# Designing a nanobody against a bacterial cyclophilin-like domain-containing protein

Target: MKILIDVADTTIAATLKGDSAAAKDFYNLLPLELTLTDYASIEKVSDLPKKLSTNGEPSGTSAKAGDLTYYAPWGNLAYFIKDFKHASGLVKLGTLDEGQELLRKSGPVPVTIRQA

Starting nanobody, numbered sequentially: DVQLVESGGGSVQAGGSLRLSCAASGKTLSIVIMGWFRQAPGKEREGVAAGFTRYGMTYYADSVKGRFTVSLDNAENTVYLQMNSLKPEDTALYYCAATGEYTDYPLRPEEYDYWGQGTQVTVSS

Every structure and binding outcome here is computed, not measured.

## Round 1: Ile31Val, Tyr55Pro, Tyr102Leu

Are these replacements likely to strengthen binding?

Result: No, they probably weaken it greatly, and no reliable pose emerges. In the starting binder, Tyr55 of CDR2 hydrogen-bonds to target Glu43 and rests against Tyr71, Phe84 and Ala87. Binder Tyr102 of CDR3 lies against target Ile42 and Phe84, while Ile31 only grazes target Tyr39. Losing both aromatic rings plausibly strips away much of the packing. The starting design stays.

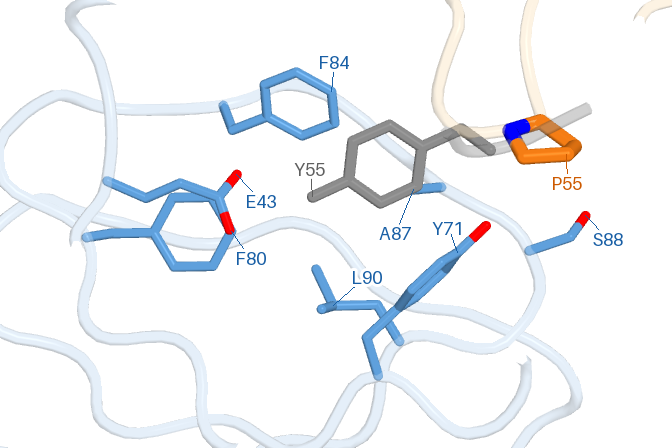
Tyr55Pro near target Glu43, Tyr71 and Phe84, with the old side chain gray, the new one orange and target residues blue. Only one of the repeated predictions is pictured each time, with dashes for its possible hydrogen bonds; the discussion ignores those that don't recur across predictions.

## Round 2: Val32Ile, Arg54Glu, Tyr55Arg

Is binding impaired by this combination?

Result: Yes, it is predicted to be severely impaired, with no dependable pose. Binder Arg54 forms a salt bridge with target Glu43, hydrogen-bonds to Asn76 and lies against Tyr39, Tyr71 and Trp74. Glutamate there would face a like charge. The Tyr55 ring also goes, and Val32 of CDR1 grows beside target Tyr39 and Ala40, so the cause may be shared.

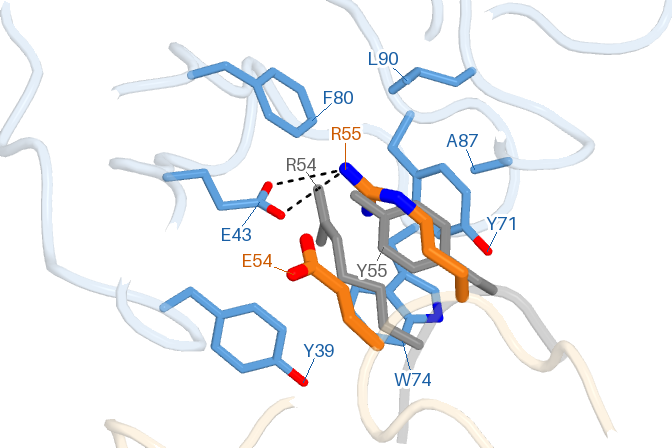
Tyr55Arg and Arg54Glu near target Tyr39, Glu43, Tyr71 and Trp74.

## Round 3: Thr53Ile, Met57Phe

Does this pair cost us anything in binding?

Result: No, the model shows a gain. Binder Met57 touches only target Lys85, whereas Phe57 also covers Phe84 and Ala87. Ile53 gives up threonine's hydrogen bond to target Tyr39 and merely brushes Tyr39 and Trp74. Binder Tyr59 gains a hydrogen bond to target Lys85, and a backbone hydrogen bond to target Tyr71 passes from Tyr55 to Arg54. The broader packing of Phe57 is the likeliest benefit, though it is not tested alone. Both replacements carry forward.

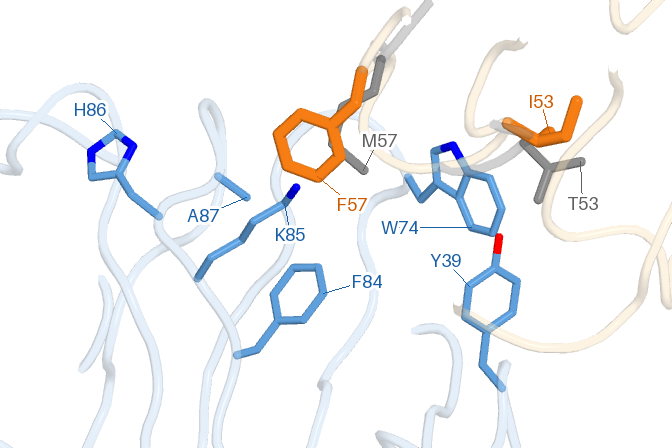
Met57Phe and Thr53Ile near target Tyr39, Phe84, Lys85 and Ala87.

## Round 4: Ile53Met, Arg54Trp, Glu101Ala

Does this variant bind more tightly than the best design so far?

Result: No, predicted binding is far weaker, and the pose is uncertain. Tryptophan offers bulk at binder position 54 but cannot reproduce arginine's salt bridge to target Glu43. Alanine removes the group with which binder Glu101 hydrogen-bonds to target Ser41. These polar losses probably matter more than the change at lightly engaged position 53.

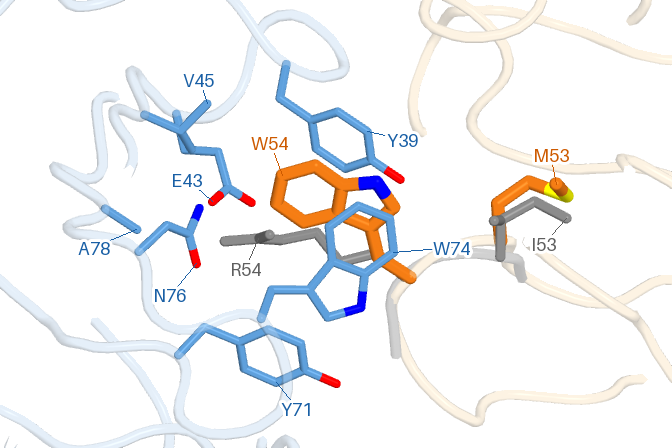
Arg54Trp and Ile53Met near target Tyr39, Glu43, Trp74 and Asn76.

## Round 5: Ile53Pro, Tyr55Asp, Gly100Arg

Is this set likely to strengthen binding?

Result: No, it probably weakens it sharply, leaving no trustworthy pose. Binder Asp55 would put a negative charge near target Glu43 and remove the ring resting on Tyr71 and Phe84. Pro53 may distort CDR2, and Arg100 may be too large where glycine just reaches target Ala40.

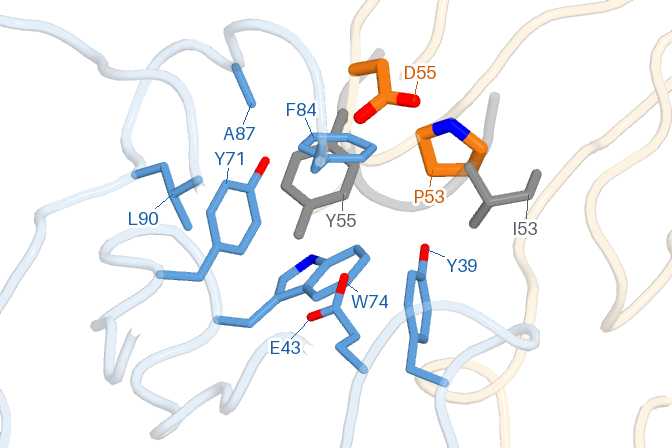
Tyr55Asp and Ile53Pro near target Tyr39, Glu43, Tyr71 and Phe84.

## Round 6: Ile53Leu, Arg54Ser, Tyr59Phe

Is binding impaired by these replacements?

Result: Yes, heavily in the prediction, which settles on no pose. Leucine is a mild change at binder position 53, but Ser54 is short and uncharged, a poor stand-in for arginine beside target Glu43 and Asn76. Binder Phe59 also lacks the hydroxyl available to bond with target Lys85.

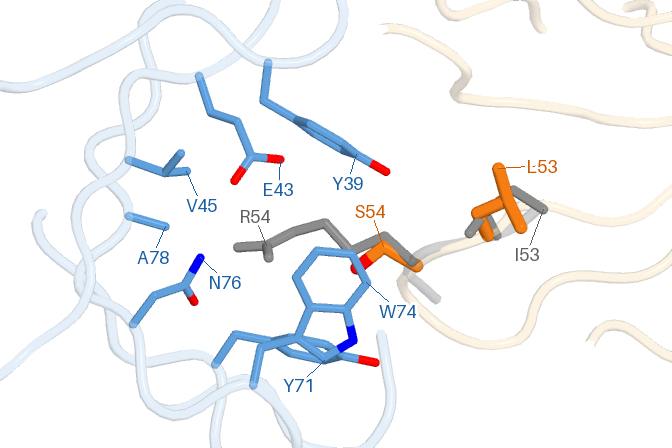
Arg54Ser and Ile53Leu near target Glu43, Tyr71, Trp74 and Asn76.

## Round 7: Ile53Asn, Tyr55Trp, Tyr102Phe

Do these changes cost us any binding?

Result: No, binding is predicted to improve. Binder Trp55 keeps the hydrogen bond to target Glu43 and the packing on Phe84 and Ala87, and now also presses against Tyr39 and Glu43. It trades packing on target Tyr71 for a backbone hydrogen bond there, which Arg54 loses, and its backbone bonds to that of target Ser88.

Binder Phe102 still sits against target Ile42 and Phe84, Asn53 remains peripheral, and Asp104 gains a salt bridge to target Lys85. The larger ring at 55 may help, but the effects cannot be separated. All three replacements are kept.

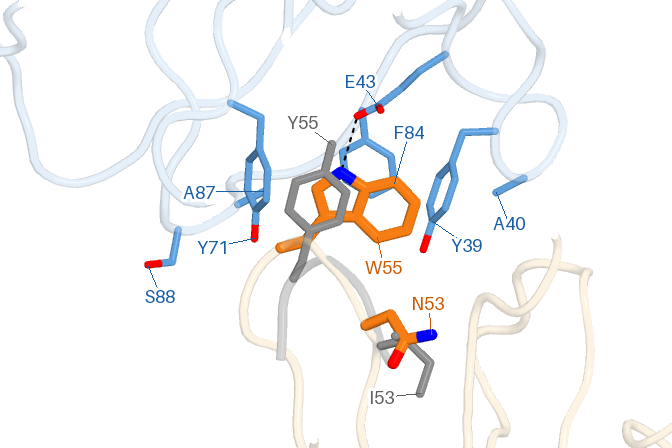
Tyr55Trp and Ile53Asn near target Tyr39, Glu43, Phe84 and Ser88.

## Round 8: Asn53Arg, Trp55Tyr, Phe57Ile

Does this variant hold the target more tightly than the best design so far?

Result: No, computed binding is much weaker. Binder Tyr55 reproduces tryptophan's contacts, but Ile57 keeps only target Phe84, letting go of Lys85 and Ala87. Binder Arg53 settles against target Trp74, while Arg54 stops packing against target Glu43. Reduced coverage at 57 and a bulky neighbor for Arg54 are both plausible causes.

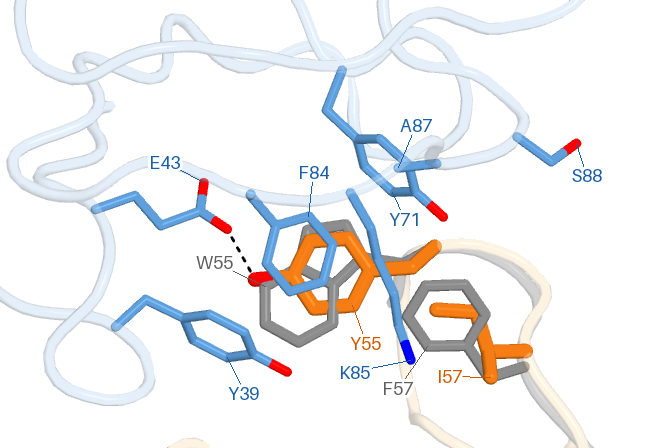
Trp55Tyr and Phe57Ile near target Glu43, Phe84, Lys85 and Ala87.

## Round 9: Asn53Arg, Phe57Ile, Glu110Asp

Is this trio likely to strengthen binding?

Result: No, it probably weakens it greatly, with no reliable pose. Binder Glu110 has no stable contact with the target to lose. Trp55 is retained this time, so suspicion falls on the pair shared with round 8, Arg53 and Ile57.

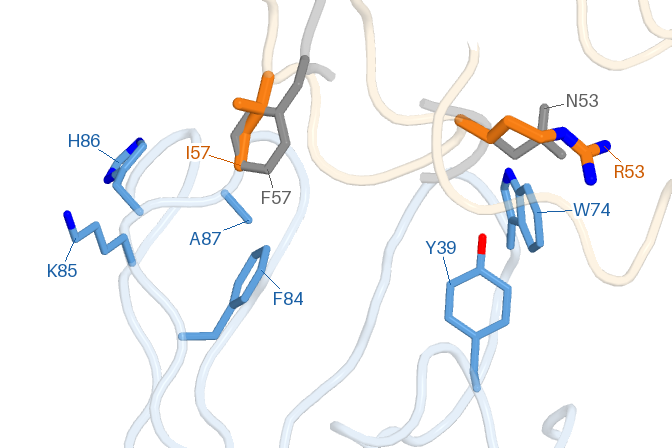
Phe57Ile and Asn53Arg near target Trp74, Phe84, Lys85 and Ala87.

## Round 10: Val32Leu, Arg54Gly, Tyr59Phe

Is binding impaired by this set?

Result: Yes, a large loss is predicted, and the pose is unresolved. Glycine removes the whole binder side chain that links target Glu43, Asn76 and the nearby aromatic rings. Binder Leu32 may also fit poorly against target Tyr39 and Ala40. Tyr59 only grazes target Lys85 in the best design so far, making it a weaker suspect.

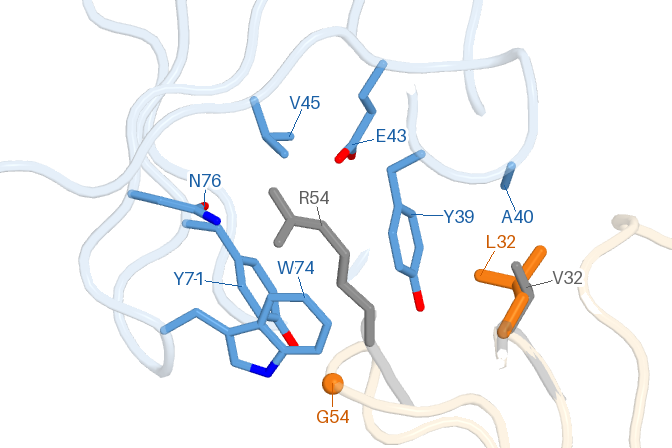
Arg54Gly and Val32Leu, overlaid on the earlier pose, near target Tyr39, Ala40 and Glu43.

## Round 11: Leu29Asp, Asn53Ser, Gly56Ala

Do these replacements cost us anything in binding?

Result: No, the prediction shows a gain. Binder position 29 makes no lasting target contact before or after. Ser53 skims target Tyr39 and Trp74 as asparagine does, and Ala56 skims Tyr71 but no longer Ser88. Binder Trp55 loses its contacts with target Glu43 and now packs against Tyr71, whose backbone hydrogen bond returns to Arg54. The contacts do not clearly explain the gain, though CDR2 may sit more favorably. All three replacements carry forward.

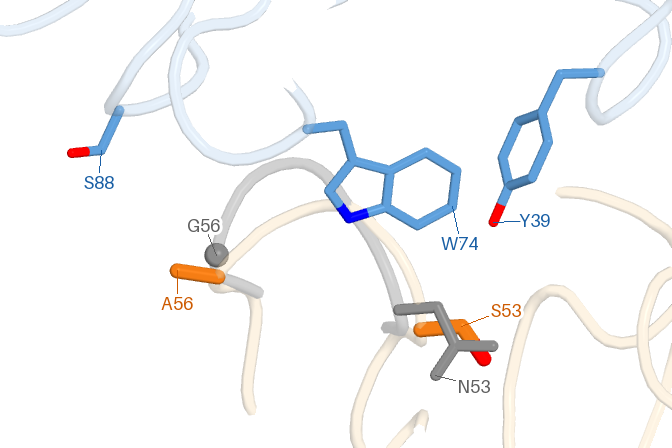
Asn53Ser and Gly56Ala near target Tyr39, Trp74 and Ser88.

## Round 12: Arg54Glu, Glu101Asn, Asp104Tyr

Does this variant bind more tightly than the best design so far?

Result: No, modelled binding is far weaker, with no dependable pose. The binder gives up the charges behind both the Arg54 bridge to target Glu43 and the Asp104 bridge to target Lys85. Glu54 probably adds repulsion. Binder Glu101 has only glancing contact with target Ala40 and Ser41, so its replacement likely matters less.

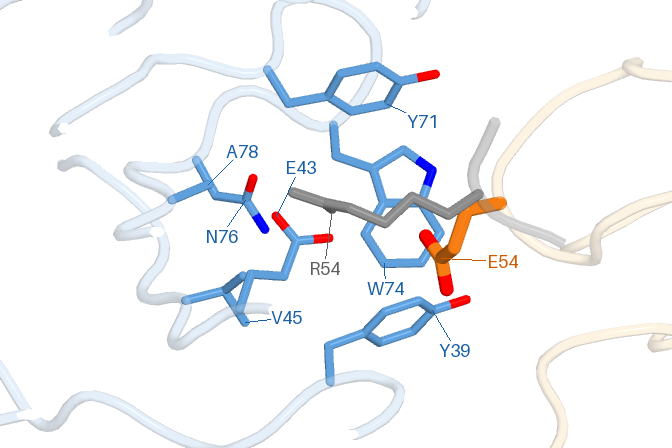
Arg54Glu, overlaid on the earlier pose, near target Glu43, Tyr71 and Asn76.

## Round 13: Phe57Ile, Phe102Tyr

Is this pair likely to strengthen binding?

Result: No, it probably weakens it substantially. Binder Tyr102 meets target Ile42 and Phe84 just as phenylalanine does. Ile57, however, retains only target Lys85 and loses Phe84 and Ala87. Together with rounds 8 and 9, this suggests that a branched side chain cannot cover the patch as a flat ring does, although the added hydroxyl at 102 may contribute.

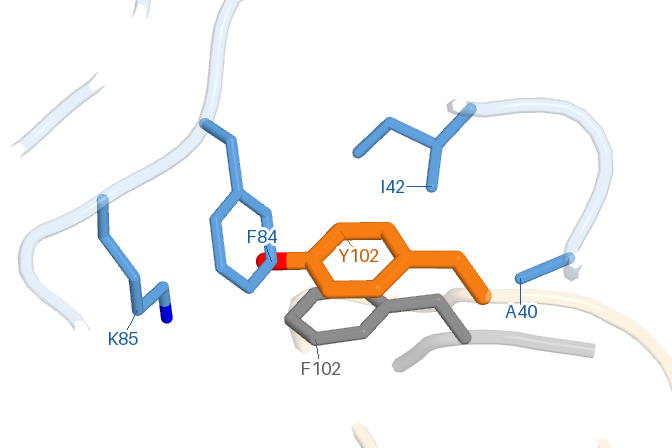
Phe102Tyr near target Ala40, Ile42, Phe84 and Lys85.

## Round 14: Arg54Gln, Trp55Ser, Tyr59Phe

Is binding impaired by these changes?

Result: Yes, it is expected to suffer badly, and no pose is convincing. Binder Gln54 can hydrogen-bond but has no charge to pair with target Glu43. Ser55 cannot span target Tyr39, Tyr71 and Phe84, and Phe59 gives up tyrosine's hydrogen bond to target Lys85. Any of these losses could contribute.

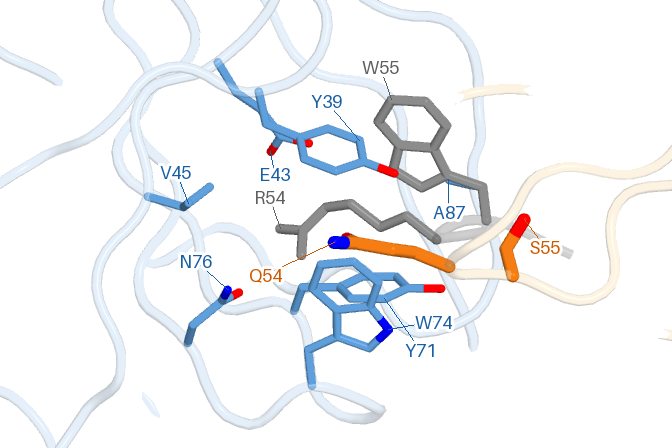
Arg54Gln and Trp55Ser, overlaid on the earlier pose, near target Tyr39, Glu43 and Tyr71.

## Round 15: Ser53Gly, Phe102Ile

Does this pair cost us any binding?

Result: Yes, a great deal in the model, which finds no reliable pose. Binder Ile102 remains hydrophobic but lacks the ring that lies against target Ile42 and Phe84, echoing leucine in round 1. Ser53 has little target contact to lose, though glycine could loosen CDR2.

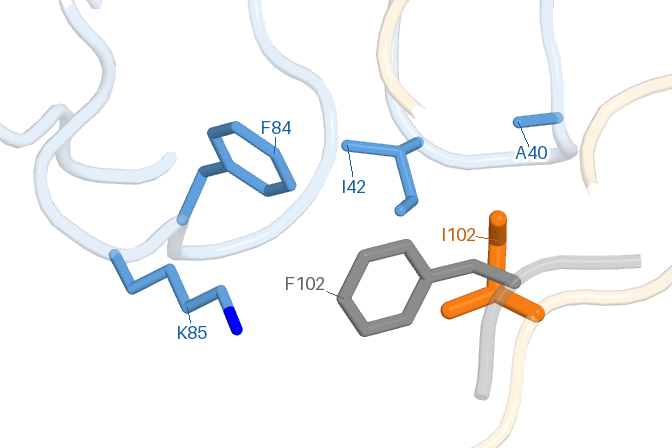
Phe102Ile, overlaid on the earlier pose, near target Ile42, Phe84 and Lys85.

## What this target wants from a binder

The best design overall comes from round 11 and carries Leu29Asp, Thr53Ser, Tyr55Trp, Gly56Ala, Met57Phe and Tyr102Phe. It is predicted to bind far better than the start, with a confidently modelled interface.

Final sequence: DVQLVESGGGSVQAGGSLRLSCAASGKTDSIVIMGWFRQAPGKEREGVAAGFSRWAFTYYADSVKGRFTVSLDNAENTVYLQMNSLKPEDTALYYCAATGEFTDYPLRPEEYDYWGQGTQVTVSS

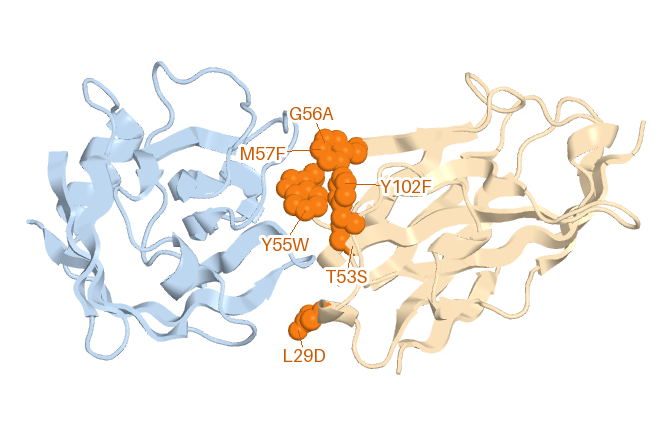
The whole final complex, with the target pale blue, the binder pale orange and side chains that differ from the start as orange spheres.

The predictions favor arginine at binder position 54, where its charge pairs with target Glu43 while it bonds to Asn76 and lies among Tyr39, Tyr71 and Trp74. Every variant lacking it fares far worse, though each carries other replacements too.

They also favor aromatic rings around target Phe84. Binder Trp55 extends from there to target Tyr39 and Tyr71, Phe57 to Lys85 and Ala87, and Phe102 to Ile42. At the edges, binder Tyr59 and Asp104 supply a hydroxyl and a negative charge for target Lys85, and compact Val32 fits against target Tyr39 and Ala40. Binder position 53 appears more tolerant, with threonine, isoleucine, asparagine and serine all serving along the way.

The predictions argue against acidic residues at binder positions 54 and 55, non-aromatic replacements at 55 and 102, and isoleucine at 57, and they give no support to arginine, proline or glycine at 53. Because no replacement is tested alone, these preferences remain inferences.